An exposed methionine, next in sequence to a lysine and close to a glutamate, marks the strand at the heart of this site. The target is a DUF5666 domain-containing protein from Comamonadaceae, and the binder was a 66-residue helical minibinder. All structures and effects described here were computed, not measured, and real binding may differ.

Target sequence: MTTSTMQKIRIAALASAVAIAGSAFAETMKGRVDAVNSAANTVQLNGITFQATGSTTFNGIAGLDTLKQGDRITIEFNRDGTRYLVTAISAN

Starting binder: SERQRRLDALKARFDRIPGVSPQNRQDFQENREIILNSLAAGRPVEGAIQVFEEFVTFVEEEAASQ

Here is the predicted structure of the unmutated complex.
């Protein structure tokens, strides 16, 4: 067992930890709903469009289509290139 | 750090806005705290800072249209 083999094992473990930590690193903001597009499954806050998915969770909110303009929410999201993908929406 | 300077610049911009509603003041303060706490925890904040800057811009434009 050589130093190179031990280093490969540590790199693989770090890569696995990074992947797990990446999924735990959603960003969080609060805001007022500007608009909801139920057909596109999006919500707009402060001119920024957030894309909900089948994995989006709702806490204290029945679903995207129950949000109204002016509602205060907490949004958790990941940045995916030029898109903001919603992981959770909570009642404020 | 560069992120701290961006947040400080956004605070300076926000503090110059006349007639900010209590609601917008609270939203600013809460979101700034969220971003600072996330930054201190080593979490990604690039998207949150972009959203925060758009919020500050929105409040600036709202005040200018008064």

The binder's second helix lay along target Thr28, Met29 and Lys30, with its Asp27 paired to target Arg72. The third helix began with backbone hydrogen bonds to target Glu27, then crossed a largely hydrophobic patch of target Met29, Ile48, Phe50 and Tyr84. Each variant was made from, and compared with, the best design so far, called the parent sequence.

## Alanine at 51

The binder was first modified through V51A, and its predicted affinity rose. Binder Val51 had rested against target Met29, Ile48, Phe50 and Tyr84. Alanine gave up Ile48 and Phe50, but its backbone gained a hydrogen bond to Tyr84, suggesting that a smaller side chain let the helix settle closer. The substitution was carried forward.

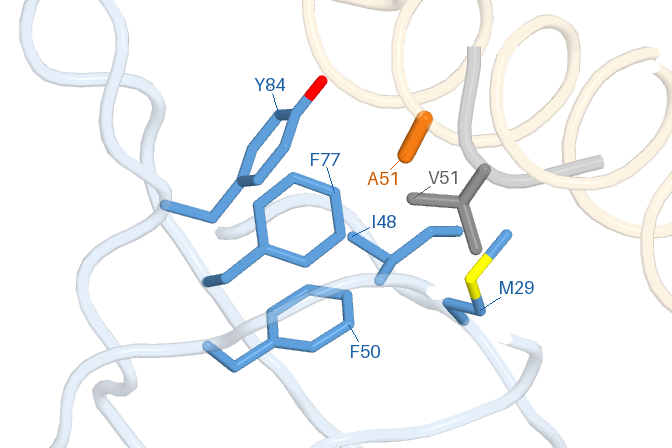
V51A beside target Met29, Ile48, Phe50 and Tyr84, with the old side chain gray, the new one orange and target residues blue. Throughout, dashed lines are the polar contacts of just the one model drawn; the description keeps to bonds found in a majority of the models.

## Three sites on helix 2

As a result of D27L/N31W/I34H, predicted affinity decreased sharply, and the binder could no longer be placed reliably. Binder Asp27 had paired with target Arg32 and Arg72, Asn31 had bonded to the backbone of target Lys30, and Ile34 had covered target Thr28 and Lys30. Leucine and tryptophan probably could not replace those polar links.

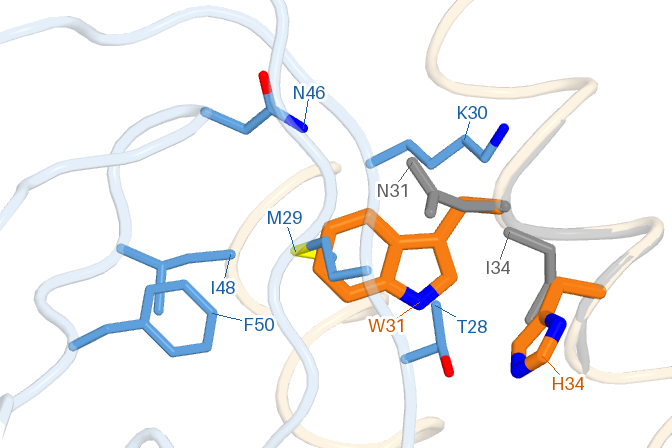
N31W/I34H laid onto the parent's pose, near target Thr28, Met29 and Lys30.

## Polar residues at 34 and 47

For the I34D/G47N variant, modelled affinity rose relative to the parent sequence. Binder Asp34 exchanged nonpolar packing for a salt bridge to target Lys30. Binder Asn47 kept glycine's backbone bond to target Glu27, added a side-chain hydrogen bond to it and reached target Arg79. Either substitution could have supplied the gain, and both were kept.

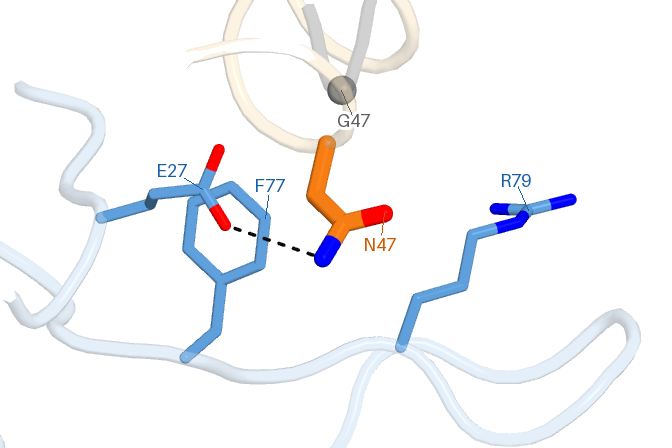
G47N with target Glu27, Phe77 and Arg79.

## Positions 27, 43 and 55

With D27T/R43L/F55N, the binder's predicted affinity fell steeply. Binder Thr27 lost the salt bridge to target Arg72, and Leu43 let go of target Phe25. Binder Asn55 gained a bond to the backbone of target Asn46, apparently too little to offset these losses and the separation of binder Ala51 from target Met29.

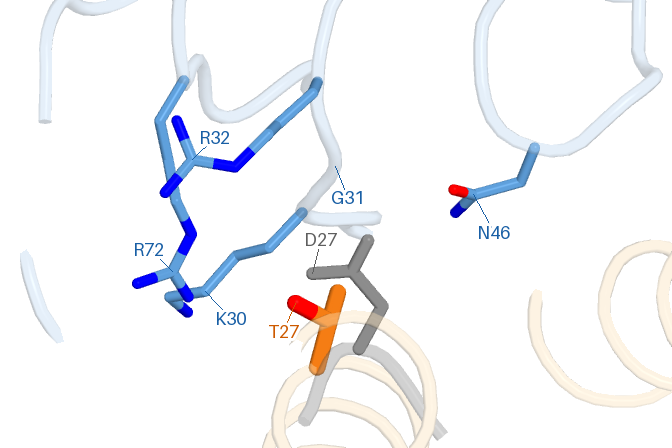
D27T near target Lys30, Arg32 and Arg72.

## Charges at 47 and 52

As a result of N47D/F52R, computed affinity decreased greatly. Binder Asp47 retained its hydrogen bonds to target Glu27 but placed two negative charges together. Binder Arg52 reached the backbone of target Thr28, while Ala51 lost its packing against target Met29 and its bond to target Tyr84. Repulsion, a disturbed helix or both may have been responsible.

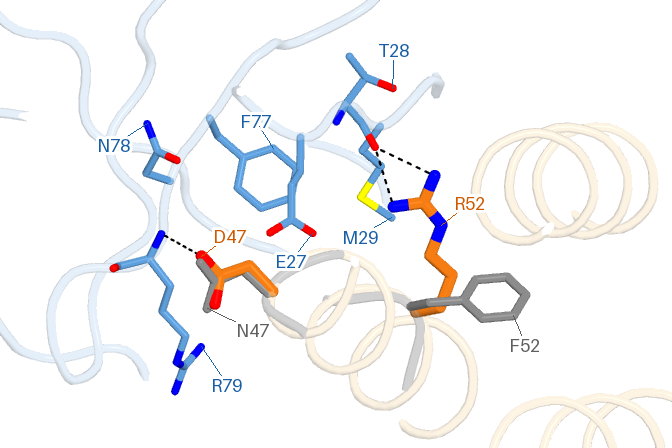
N47D/F52R near target Glu27, Thr28, Met29 and Arg79, with the old binder laid onto the new pose.

## Asparagine at 58

For the F58N variant, predicted affinity stayed about level. Binder Phe58 had lain over the target loop at Asn46 and Gly47, and asparagine hydrogen-bonded to the backbone of both. Polar bonding seemed a roughly even trade for ring packing, and the parent sequence kept Phe58.

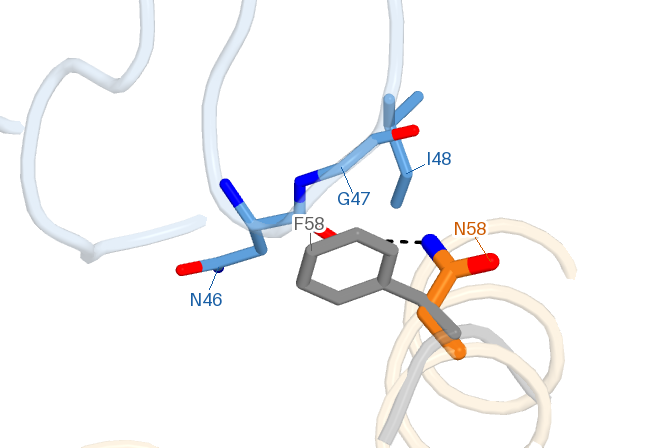
F58N beside target Asn46, Gly47 and Ile48.

## Positions 30, 41 and 54

When the binder was modified through E30K/A41T/E54R, its predicted affinity fell far, leaving no dependable model of the complex. Binder Glu30 had paired with target Arg72, Glu54 had bonded to target Tyr84, and Ala41 had made no consistent contact. The charge reversals were the likelier culprits, since this face of the target carries several basic residues.

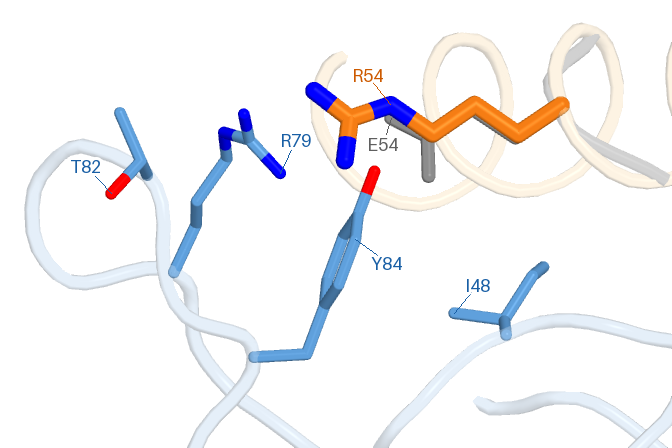
E54R laid onto the parent's pose, near target Ile48, Arg79 and Tyr84.

## Asparagine at 54

As a result of E54N alone, modelled affinity decreased sharply. Binder Asn54 still touched target Ile48 but neither packed against nor bonded to target Tyr84, and the backbone bond from binder Ala51 to that tyrosine also disappeared. An acid at 54, a stronger hydrogen-bond acceptor than an amide, probably helped hold this arrangement together.

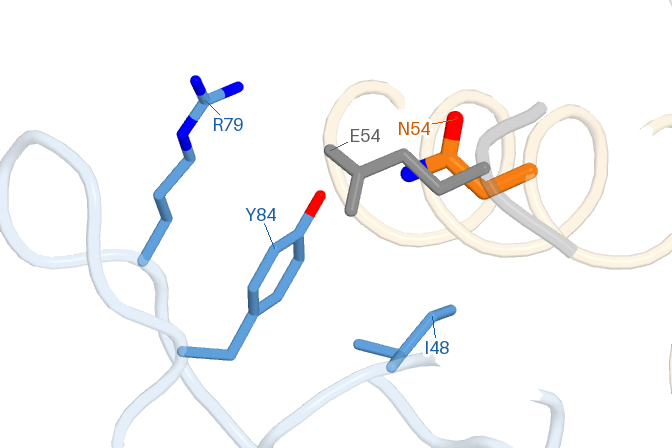
E54N with target Ile48, Arg79 and Tyr84.

## Larger residues at 43 and 47

For the R43W/N47R variant, predicted affinity fell far below the parent's. Binder Trp43 covered target Ala24 as well as Phe25, and Arg47 gained a salt bridge to target Glu27 and a bond to target Asn78. These attractive contacts did not explain the result. One clue was that binder Ala51 again lost its bond to target Tyr84.

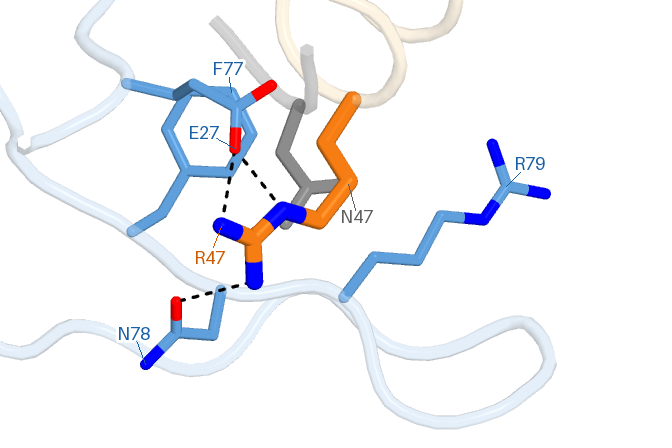
N47R among target Glu27, Asn78 and Arg79.

## Positions 34, 45 and 51

With D34E/V45K/A51V, the binder's expected affinity fell heavily. Binder Glu34 preserved the salt bridge to target Lys30, but positions 45 and 46 lost their backbone bonds to target Glu27. Binder Val51 regained target Ile48 and Phe50 while losing the bond to Tyr84, reversing the exchange seen with V51A and plausibly accounting for part of the drop.

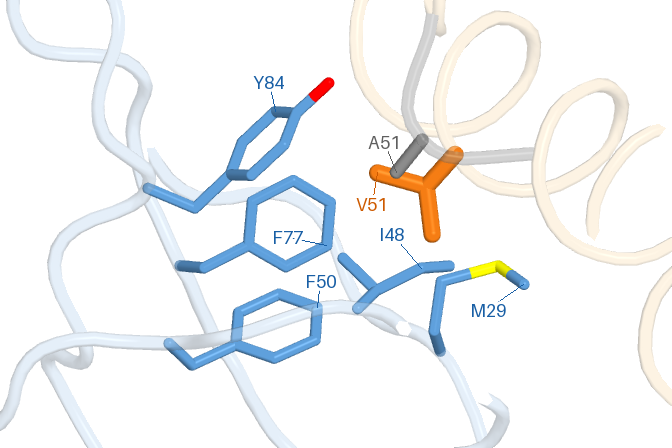
A51V against target Met29, Ile48, Phe50 and Tyr84.

## Positions 26 and 30

As a result of Q26E/E30W, predicted affinity decreased. Binder Glu26 formed salt bridges with target Arg32 and Arg72, and Trp30 lay against target Lys30, Arg72 and Asn92. However, binder positions 27 and 30 both lost their salt bridges to target Arg72, so the new acid appeared to replace existing pairings more than add to them.

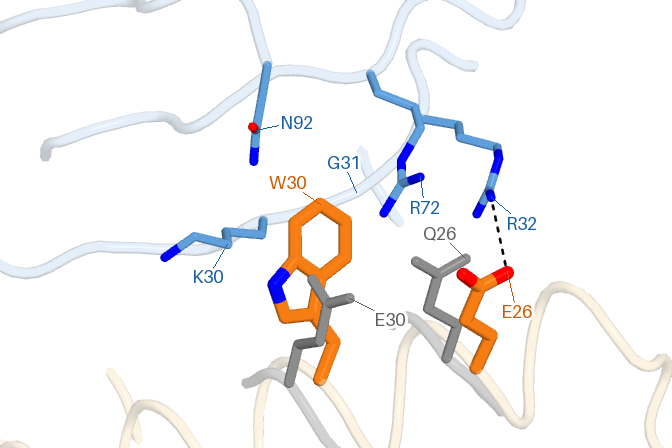
Q26E/E30W near target Lys30, Arg32, Arg72 and Asn92.

## Positions 27, 51 and 58

For the D27T/A51M/F58S variant, computed affinity fell steeply, and the binder's placement became uncertain. The substitutions removed the acid facing target Arg72, put a long side chain where alanine had fitted against target Met29, Phe77 and Tyr84, and took the ring off target Asn46 and Gly47. Earlier variants made the first two the stronger suspects.

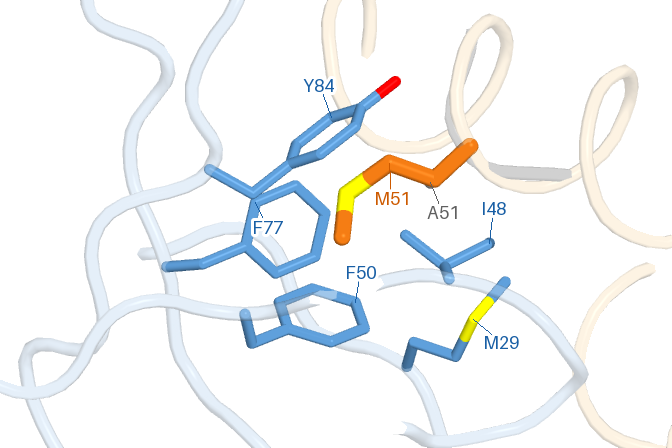
A51M laid onto the parent's pose, near target Met29, Phe77 and Tyr84.

## Tyrosine at 58

The binder was next modified through F58Y, and its predicted affinity held steady. Tyrosine covered target Asn46 and Gly47 as phenylalanine had, with no hydrogen bond from its hydroxyl to the target. The substitution was not retained.

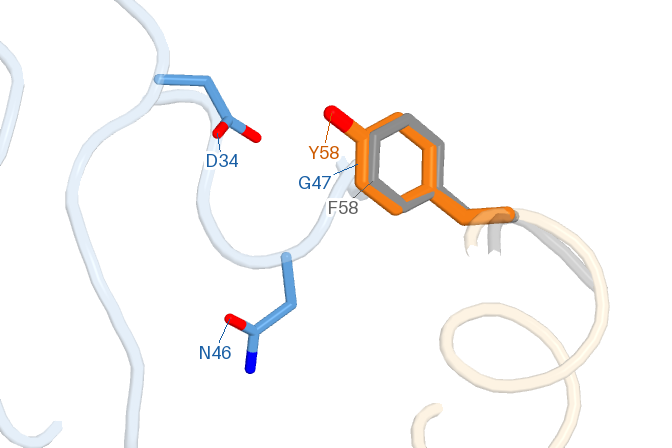
F58Y near target Asp34, Asn46 and Gly47.

## Positions 34 and 58

As a result of D34I/F58K, modelled affinity decreased. Binder Ile34 touched target Thr28 but forfeited the salt bridge to Lys30, while binder Lys58 bonded to the backbone of target Gly47. Given the tolerance already seen at 58, the missing salt bridge was the likelier cause, though it was not tested alone.

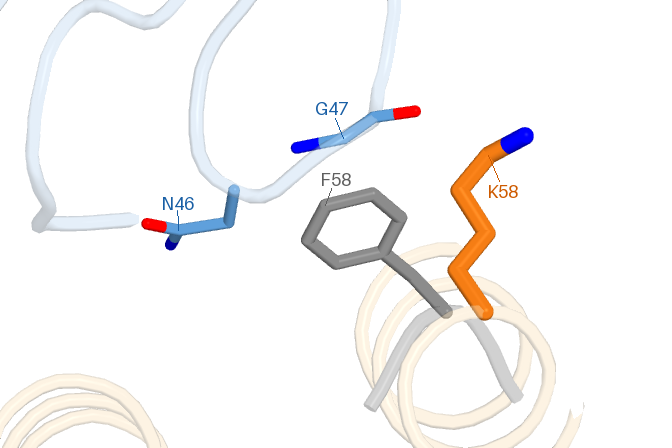
F58K beside target Asn46 and Gly47.

## Three glutamates

For the E30Q/E46K/E54D variant, predicted affinity rose. Binder Gln30 traded a salt bridge with target Arg72 for packing against target Lys30. Binder Lys46 kept the backbone bond to target Glu27, and the shorter Asp54 still touched target Ile48 and bonded to target Tyr84. Removing a negative charge near target Glu27 may have helped, but the contacts singled out no cause. All three entered the parent sequence.

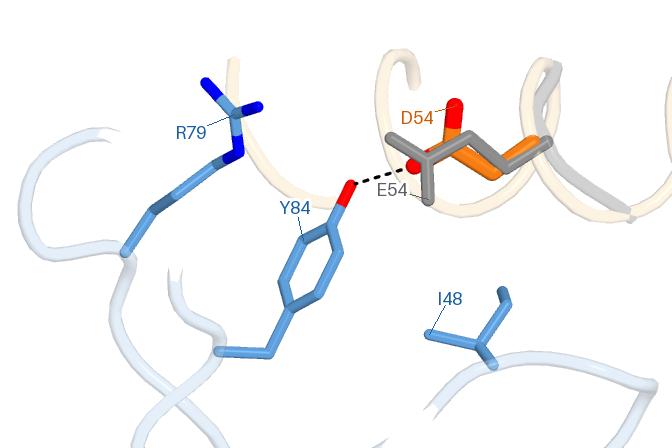
E54D with target Ile48, Arg79 and Tyr84.

## Lysine at 61

With E61K, the binder's expected affinity held steady. Neither residue made consistent contact with the target from this position late in helix 3, which probably explained why reversing the charge mattered so little. Binder Glu61 stayed.

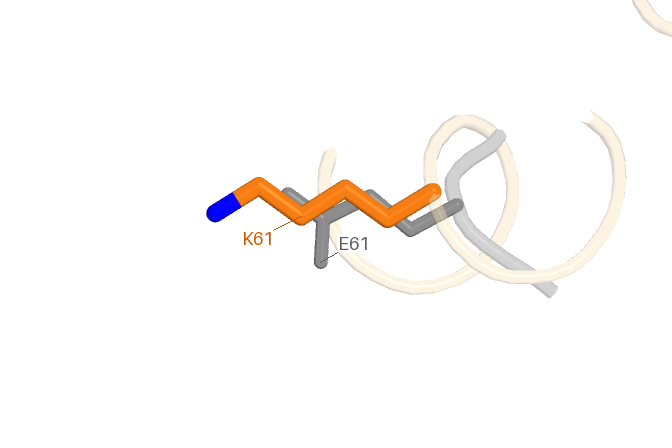
E61K, with no target residue close enough to be drawn.

## Aromatics at 45, 51 and 55

As a result of V45Y/A51F/F55Y, predicted affinity decreased greatly. The tyrosines made much the same contacts as their predecessors. Binder Phe51 spread across the hydrophobic patch and even kept its backbone bond to target Tyr84, but the binder shifted and its Asn31 lost the bond to the backbone of target Lys30. Accommodating the ring may have displaced helix 2.

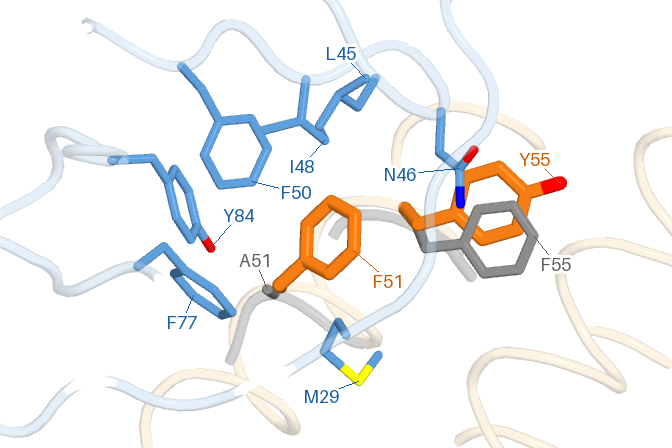
A51F/F55Y among target Met29, Asn46, Ile48, Phe50 and Tyr84.

## Positions 16 and 58

For the R16A/F58Y variant, computed affinity stayed about level. Binder position 16, on helix 1, had no lasting target contact before or after, and Tyr58 again lay over target Asn46 and Gly47. Neither substitution was kept.

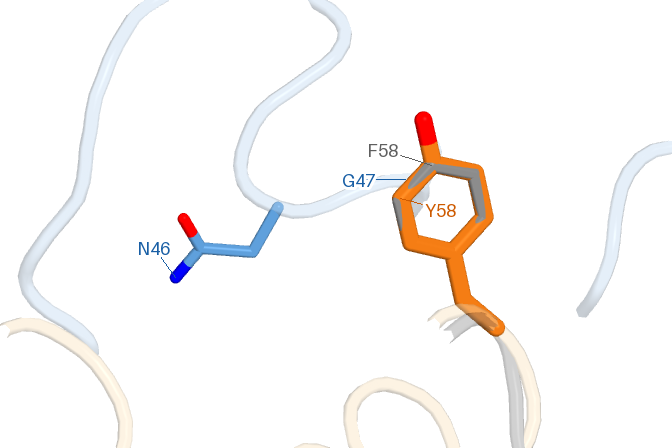
F58Y beside target Asn46 and Gly47, with the old binder laid onto the new pose.

## Aspartate at 24

When the binder was modified through N24D, its predicted affinity fell. Binder Asn24 had only grazed target Arg32, and aspartate formed no stable contact despite its complementary charge. The contacts offered no clear reason for the loss.

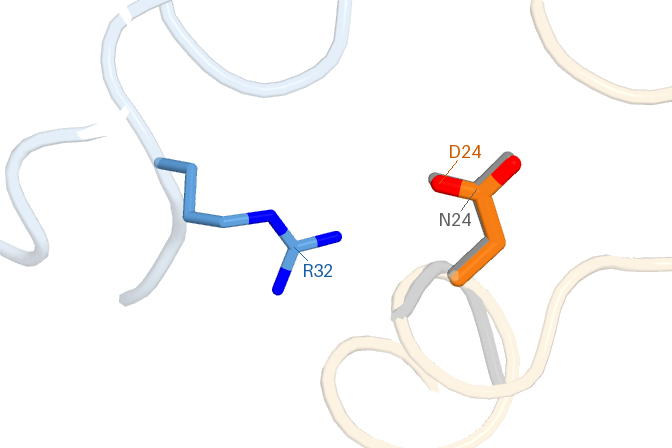
N24D near target Arg32.

## What the predictions favored

The best design combined V51A, I34D/G47N and E30Q/E46K/E54D. Its predicted affinity was far above the starting binder's, and its interface was modelled with confidence.

Final binder: SERQRRLDALKARFDRIPGVSPQNRQDFQQNREDILNSLAAGRPVKNAIQAFEDFVTFVEEEAASQ

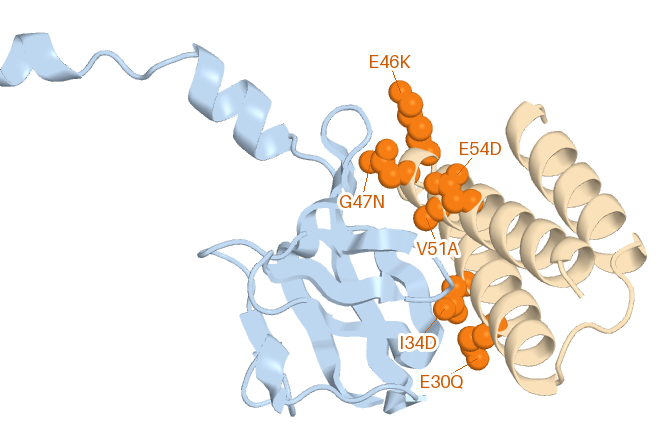
The final complex, with the target pale blue, the binder pale orange and side chains that differ from the start as orange spheres.

On helix 2, the predictions favored a polar face: Asp27 against target Arg32 and Arg72, Asn31 on the backbone of target Lys30, and Asp34 paired with that lysine's side chain. At the start of helix 3, they favored backbone bonds from binder residues 46 to 48 to target Glu27, reinforced by neutral Asn47. Further along, they favored a small Ala51 against target Met29, Phe77 and Tyr84, and an acid at 54 bonded to that tyrosine. Binder position 58 accepted a ring or an amide, and 16 and 61 tolerated the substitutions tried.

The predictions disfavored asparagine at 54 and aspartate at 24. They also went against variants that enlarged 51, charged 47 or removed the acids at 27 or 34, although those substitutions came with others. Extra contacts alone were a poor guide, and a close fit that preserved the hydrogen bonds to target Glu27, Lys30 and Tyr84 appeared to matter more.